# Fitting a nanobody to a DUF982 protein

How can a binder grip a surface where charged and greasy side chains sit close together? Nonpolar groups favor burial, while charges shed water only at a cost unless they find a polar partner. A DUF982 domain-containing protein from the Rhizobium/Agrobacterium group poses this problem. All structures and binding effects here come from computation, not measurement.

Target: MPFQSRYRPLVDSSWGNWDKPINLRLGRSSTHVVHSPQEALKLMSSEWPGERGDSYHQARRACLAFLKRQASPAQVRRAFLVAAAETGLLH

Starting nanobody: QVQLVESGGGLVQAGGSLRLSCAASGFTFSIDLMAWYRQAPGKEREWVAAINVNGNSAKYADSVKGRFTISRDNAKNTVYLQMNSLKPEDTAVYYCYVLTDDEYWGQGTQVTVSA

Structure prediction before any mutation:
Amino acid sequence: MPFQSRYRPLVDSSWGNWDKPINLRLGRSSTHVVHSPQEALKLMSSEWPGERGDSYHQARRACLAFLKRQASPAQVRRAFLVAAAETGLLH
Amino acid sequence: QVQLVESGGGLVQAGGSLRLSCAASGFTFSIDLMAWYRQAPGKEREWVAAINVNGNSAKYADSVKGRFTISRDNAKNTVYLQMNSLKPEDTAVYYCYVLTDDEYWGQGTQVTVSA
Repeated sequence: MPFQSRYRPLVDSSWGNWDKPINLRLGRSSTHVVHSPQEALKLMSSEWPGERGDSYHQARRACLAFLKRQASPAQVRRAFLVAAAETGLLH
Repeated sequence: QVQLVESGGGLVQAGGSLRLSCAASGFTFSIDLMAWYRQAPGKEREWVAAINVNGNSAKYADSVKGRFTISRDNAKNTVYLQMNSLKPEDTAVYYCYVLTDDEYWGQGTQVTVSA
């Protein structure tokens, strides 16, 4: 097994942060900046508008895999972007 | 070098049609999703339509549903937007969006719909 992602997320939420955060618009006045897989998972669990289709579930699985050290922040970012872009949430 | 080349914009009368194209090249990763956005003068950029890598899932903003059709040709790495029943409200700069390992935006192509 590769020795990636041995570190737990730190109390400092900067661990796992993407170099380029993702801007979303989730409603008329609901704008969010997402910096990490952990923030993405939280937002997907509580505030995701509309249909939770295949791309949503793939992104959610990627977030969970990241917490298990089985996916990189970049892999999660890509899956999350697919879910967001496919449904017009990117701002 | 990653390049997105949009074409097909122009001036058209209300009720008319246009077909936009965006050819993508220079990517080292597979393309996961392609989309169109638009921005009218003085407004925020808004999403228009998106299509997944297989071309079997296309989604549209409510304002264009039933009038616009997004499609893609994976052999040419090209996305299309067929715009029918155009209205003056569709006047905007239309931007191609391509998602691979990163996000890429085209330079935009002007669409002007006269009454």

Numbering runs sequentially along each chain, not by an antibody scheme. Edited residues always belong to the nanobody. Each design is built on, and compared with, the best design so far.

## CDR1 and the target helix

Would skipping Asp32Leu, Leu33Ile and Asp101Trp mean missing a better binder? Asp32 forms a salt bridge with target Arg78 and rests on Val82. Leu33 lies against target Val82, Ala85 and Glu86, while Asp101 grazes Arg78.

Prediction: No, binding declines sharply. No reliable binding arrangement emerges, so contacts cannot explain the loss.

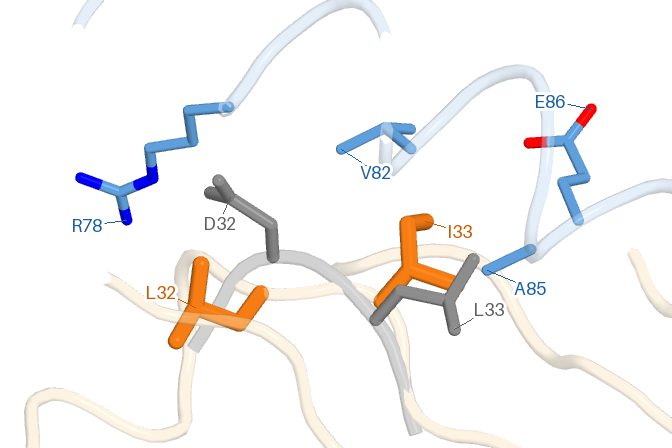
Leu33Ile and Asp32Leu, overlaid on the earlier pose near Arg78, Val82, Ala85 and Glu86, with old side chains gray, new ones orange and target residues blue. Here and below, any dashes link polar atoms that lie close in one sampled model; the text goes by what most predictions agree on, which may be fewer bonds.

Do Phe29Ser, Asn54Arg, Ala58Leu and Thr100Ser strengthen, weaken or preserve binding? Phe29 brushes target Arg78, which Thr100's backbone hydrogen-bonds. Positions 54 and 58 make no lasting contact.

Prediction: They strengthen it, and all are carried forward. Ser29 hydrogen-bonds to target Arg78, Ser100 keeps the backbone bond, and the unedited Ser57 reaches target Glu86. A hydroxyl may suit the arginine better than a ring, though no edit is isolated.

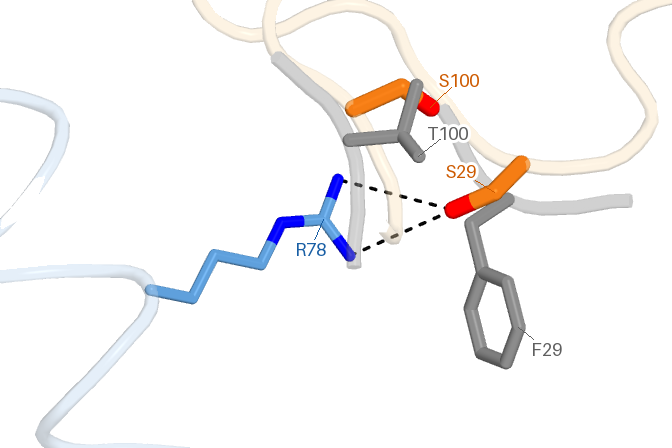
Thr100Ser and Phe29Ser beside target Arg78.

Would one anticipate weaker binding with Asp32Gly, Ser57Ala and Asp101Ser? Asp32 pairs with target Arg78 and touches Val82, Ser57 bonds to Glu86, and Asp101 skims Arg78.

Prediction: Yes, much weaker. Gly32 and Ala57 lose those interactions, and Ser29 and Ser30 lose hydrogen bonds to target Arg78. Stripping away several of its partners probably hurts.

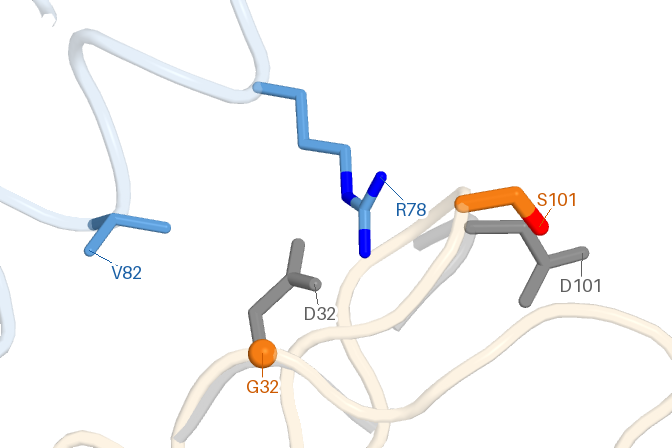
Asp32Gly and Asp101Ser near target Arg78 and Val82.

## CDR2 and neighboring contacts

Does binding survive Ser29Trp, Ser30Glu and Asn52His intact? Both serines hydrogen-bond to target Arg78, while Asn52 hardly reaches Glu86.

Prediction: No, it weakens greatly. His52 bonds to target Glu86, but Trp29 and Glu30 make no steady contact. Larger residues may fit poorly here, even with a complementary charge.

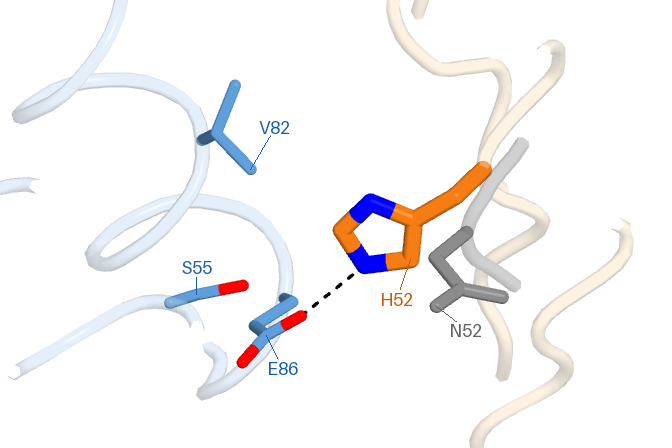
Asn52His among target Ser55, Val82 and Glu86.

Is the interaction likely to be reinforced by Asn56Gly and Ser57Thr? Asn56 has no regular partner, and Ser57 bonds to target Glu86.

Prediction: Yes, likely reinforced, and both edits stay. Neither new residue holds the target, but Asn52 takes over the bond to target Glu86. Glycine may ease the loop's turn; contacts alone do not explain the gain.

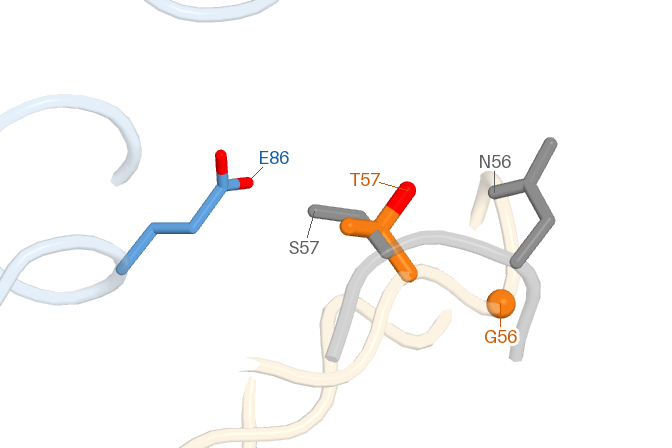
Ser57Thr and Asn56Gly near target Glu86.

Would leaving out Asp32Glu, Asn52Ser and Lys59Val mean missing a better binder? Asp32 pairs with target Arg78, Asn52 bonds to Glu86, and Lys59 bridges to Glu51 and Glu86.

Prediction: No, it binds about the same, so the edits are set aside. The nanobody shifts and these salt bridges vanish. Ser52 still bonds to target Glu86, and Val59 packs against it. Framework Trp47 gains contact with target Leu90 and His91, perhaps compensating.

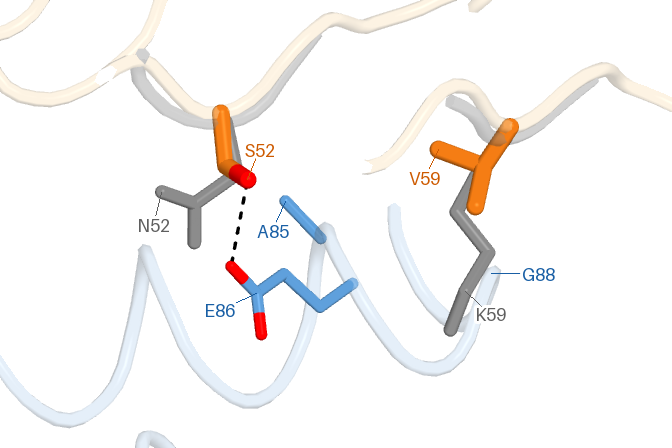
Lys59Val and Asn52Ser near target Ala85, Glu86 and Gly88, with the old binder overlaid on the new pose.

## CDR3 and the flanking loops

Do Asp101Gly and Glu103Trp strengthen, weaken or preserve binding? Asp101 grazes target Arg78, while Glu103 pairs with Arg77 and lies against Leu81.

Prediction: They weaken it. Trp103 keeps the packing but cannot form the salt bridge, and Ser29 and Ser100 lose their bonds to target Arg78. Removing two acids beside these arginines is a plausible cause.

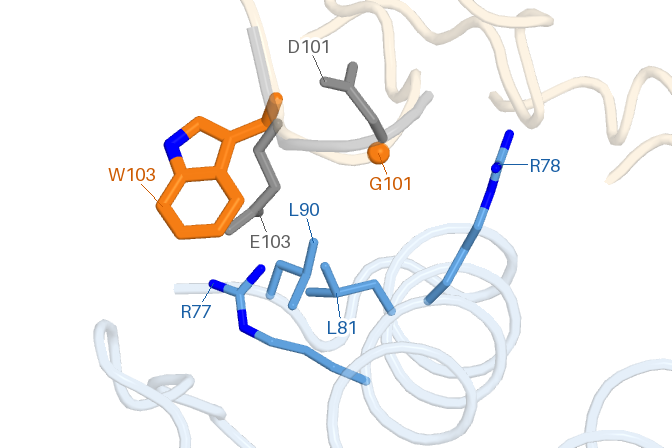
Glu103Trp and Asp101Gly near target Arg77, Arg78, Leu81 and Leu90.

Would one anticipate weaker binding with Asn52His, Tyr97Leu and Asp102Ser? Asn52 bonds to target Glu86, Tyr97 covers Ala85 and Leu90, and Asp102 bridges to Lys20 and Arg77.

Prediction: No, better binding is anticipated, and this becomes the best design so far. His52 keeps target Glu86, Leu97 keeps Leu90, and Ser102 hydrogen-bonds to Arg77. Framework Tyr37 now bonds to the backbone of target Ala85, possibly because the smaller Leu97 leaves room.

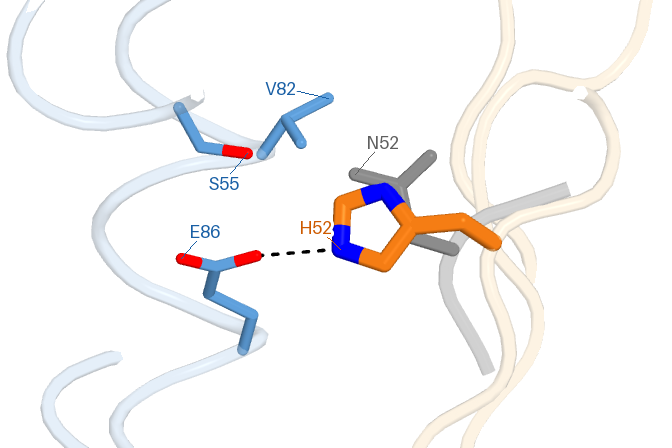
Asn52His beside target Ser55, Val82 and Glu86.

Does binding survive Asp32Ser and His52Asn intact? The old residues engage target Arg78 and Glu86, respectively.

Prediction: Yes, about intact, though the edits are not adopted. Ser32 loses the salt bridge, and Asn52 bonds to target Ser55 instead. Framework Tyr37 and Trp47 find new bonds to the target's backbone, which may offset the losses.

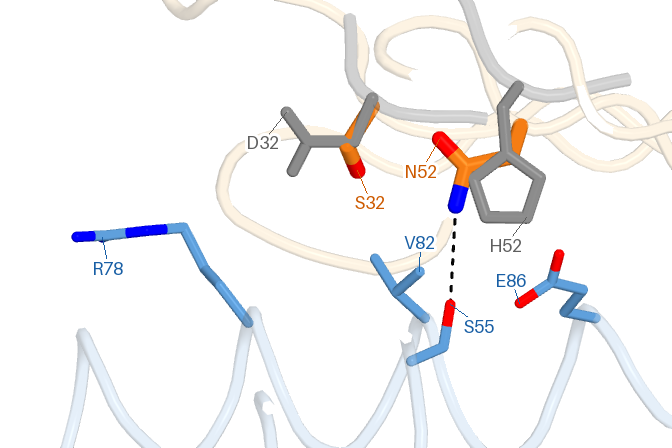
His52Asn and Asp32Ser near target Ser55, Arg78, Val82 and Glu86.

## Across the helix face

Is the interaction likely to be reinforced by Ser29Thr, His52Phe, Leu99Ile and Ser100Ala? Ser29 and Ser100's backbone bond to target Arg78, and His52 to Glu86. Leu99 nestles against target Leu81, Val82 and Ala85.

Prediction: No, likely undermined. Ala100 retains the backbone bond, but Thr29 and Phe52 lose their hydrogen bonds, and Ile99 misses target Val82. These losses may add up.

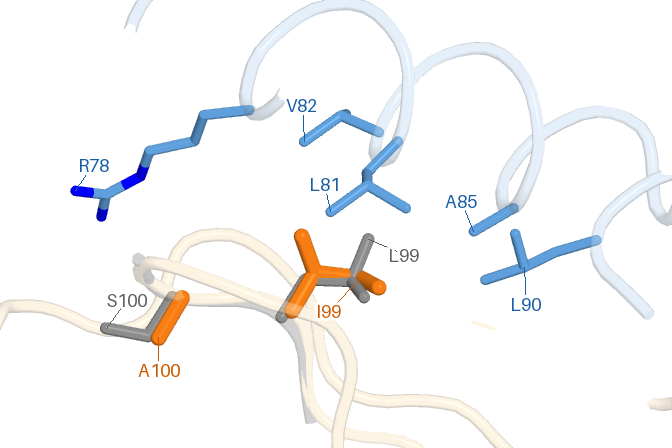
Leu99Ile and Ser100Ala near target Arg78, Leu81, Val82, Ala85 and Leu90.

Would passing over Asp32Tyr, Leu99Val and Asp101Gln mean missing a better binder? Asp32 pairs with target Arg78, Asp101 brushes it, and Leu99 spans the helix's nonpolar patch.

Prediction: No, binding declines. Tyr32 leans on target Arg78 and Val82, while Val99 reaches only Leu81. Ser29 and Ser30 release target Arg78, perhaps crowded out by the ring.

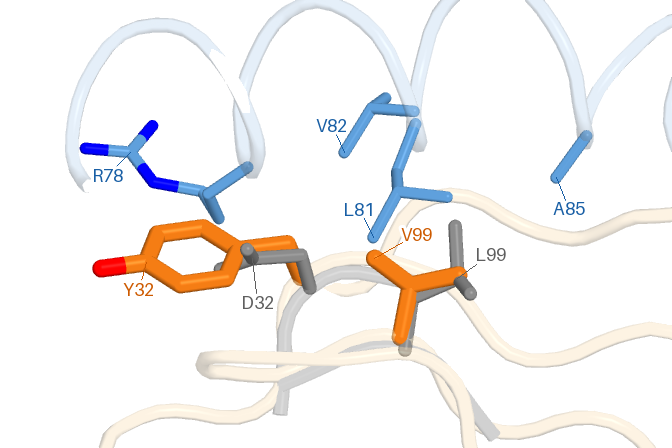
Leu99Val and Asp32Tyr by target Arg78, Leu81, Val82 and Ala85.

Do Ser30Gly, Val53Thr and Leu99Val strengthen, weaken or preserve binding? Ser30 bonds to target Arg78 through side chain and backbone, Val53 has no steady contact, and Leu99 covers the nonpolar patch.

Prediction: They roughly preserve it, and the best design so far stands. The backbones of Ser29 and Gly30 hold target Arg78. Val99 again reaches only target Leu81, suggesting that the previous decline owes more to Tyr32 or Gln101.

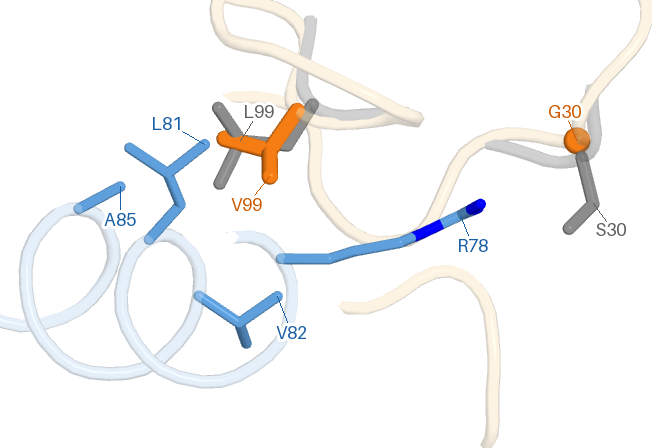
Leu99Val and Ser30Gly by target Arg78, Leu81, Val82 and Ala85.

Would one anticipate weaker binding with Ser29Leu, Leu97Tyr, Leu99Phe and Ser100Asn? Both serines bond to target Arg78, Leu97 meets Leu90, and Leu99 sits on the helix.

Prediction: Yes, far weaker. The model finds no dependable pose. Every edit adds bulk, so crowding is possible, but there are no contacts to confirm it.

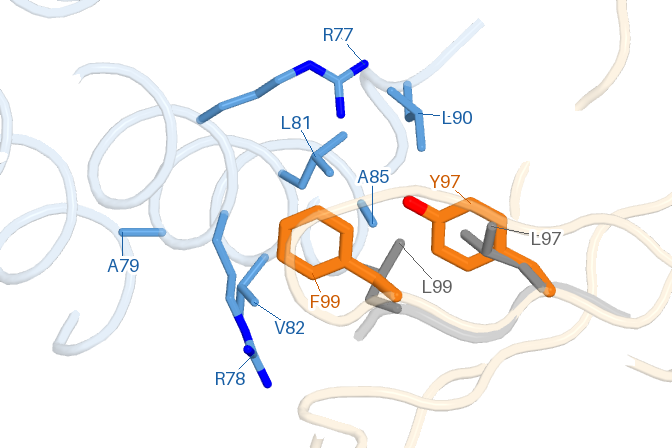
Leu99Phe and Leu97Tyr, overlaid on the earlier pose near target Leu81, Val82, Ala85 and Leu90.

Does binding survive Ala50Ser, Leu99Tyr and Ser100Asp intact? Ala50 skims target Glu86, Leu99 fills the nonpolar patch, and Ser100's backbone holds Arg78.

Prediction: No, it weakens greatly. The nanobody moves, Tyr99 bonds to the backbones of target Asn23 and His91, and positions 29, 30 and 100 let go of target Arg78. Tyrosine may be too large for leucine's place.

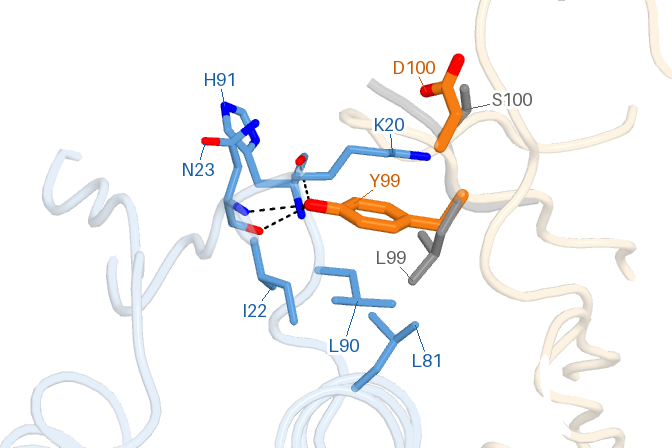
Leu99Tyr and Ser100Asp near target Lys20, Asn23, Leu81, Leu90 and His91, with the old binder overlaid on the new pose.

## Framework and loop contacts

Is the interaction likely to be reinforced by His52Asn, Leu97Tyr and Asp101Leu? His52 bonds to target Glu86, Leu97 meets Leu90, and Asp101 grazes Arg78.

Prediction: No, likely badly undermined. Asn52 keeps its bond and Tyr97 regains target Ala85, but framework Tyr37, Glu44 and Trp47 lose contacts. Since Asn52 was tolerated earlier, Tyr97 and Leu101 are the likelier causes.

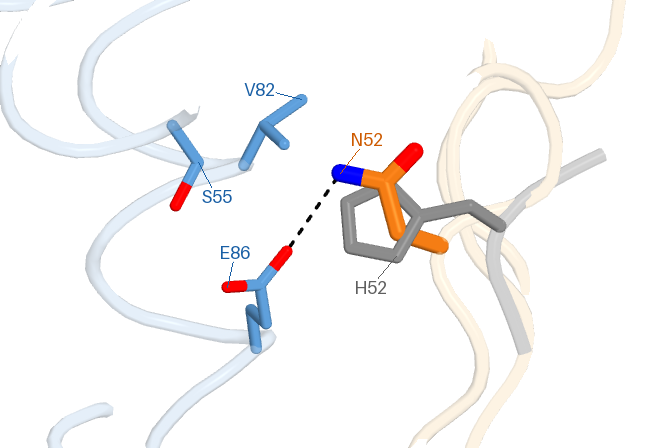
His52Asn near target Ser55, Val82 and Glu86.

Would omitting Asp32Phe, Leu33His and Leu97Met mean missing a better binder? The old residues contact target Arg78, Glu86 and Leu90, respectively.

Prediction: No, binding falls steeply. Phe32 rests on target Arg78, His33 moves to Ala85, and Met97 scarcely reaches Leu90. As with Tyr32, Ser29 and Ser30 lose target Arg78, again suggesting crowding.

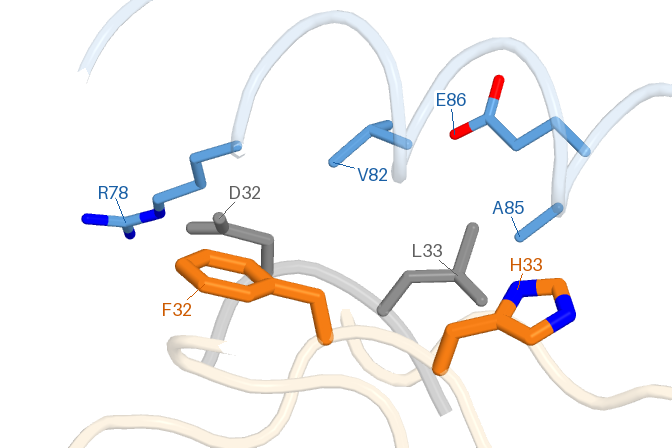
Leu33His and Asp32Phe near target Arg78, Val82, Ala85 and Glu86.

## What the target wants

The overall best carries Phe29Ser, Asn52His, Asn54Arg, Asn56Gly, Ser57Thr, Ala58Leu, Tyr97Leu, Thr100Ser and Asp102Ser. It is predicted to bind far better than the start, with a confidently modelled interface.

Final nanobody: QVQLVESGGGLVQAGGSLRLSCAASGFTSSIDLMAWYRQAPGKEREWVAAIHVRGGTLKYADSVKGRFTISRDNAKNTVYLQMNSLKPEDTAVYYCLVLSDSEYWGQGTQVTVSA

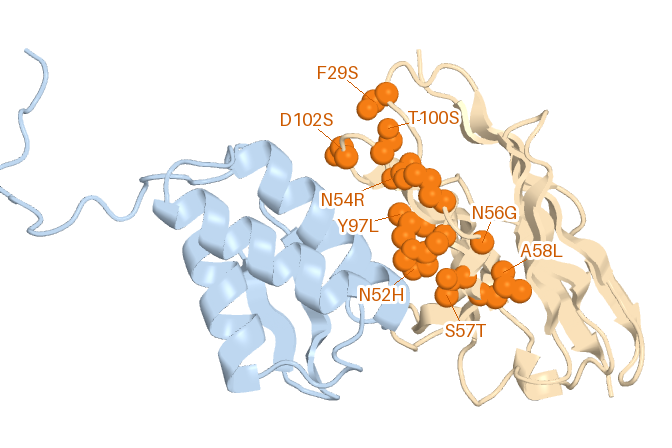
The final complex, with the target pale blue, the binder pale orange and changed side chains as orange spheres.

Around target Arg78, the predictions favor small residues at nanobody positions 29, 30 and 100, offering hydroxyl or backbone hydrogen bonds. Asp32 adds a salt bridge, though designs with serine or glutamate there hold level. Ser102 and Glu103 supply polar partners for target Arg77, and Glu103 also pairs with target Lys20.

The target's Leu81, Val82, Ala85 and Leu90 appear to suit moderate aliphatic side chains, Leu97 and Leu99, supported by framework Tyr37 and Trp105. Target Glu86 takes a hydrogen-bond donor at position 52, with Leu33, Trp47 and Lys59 packed around it.

The predictions argue against rings at 32 or 99, added bulk at 29 or 30, and replacing Leu33 or Asp101. Every design altering Asp101 fares worse, despite its faint contact. Because edits always come in groups, these preferences remain inferences.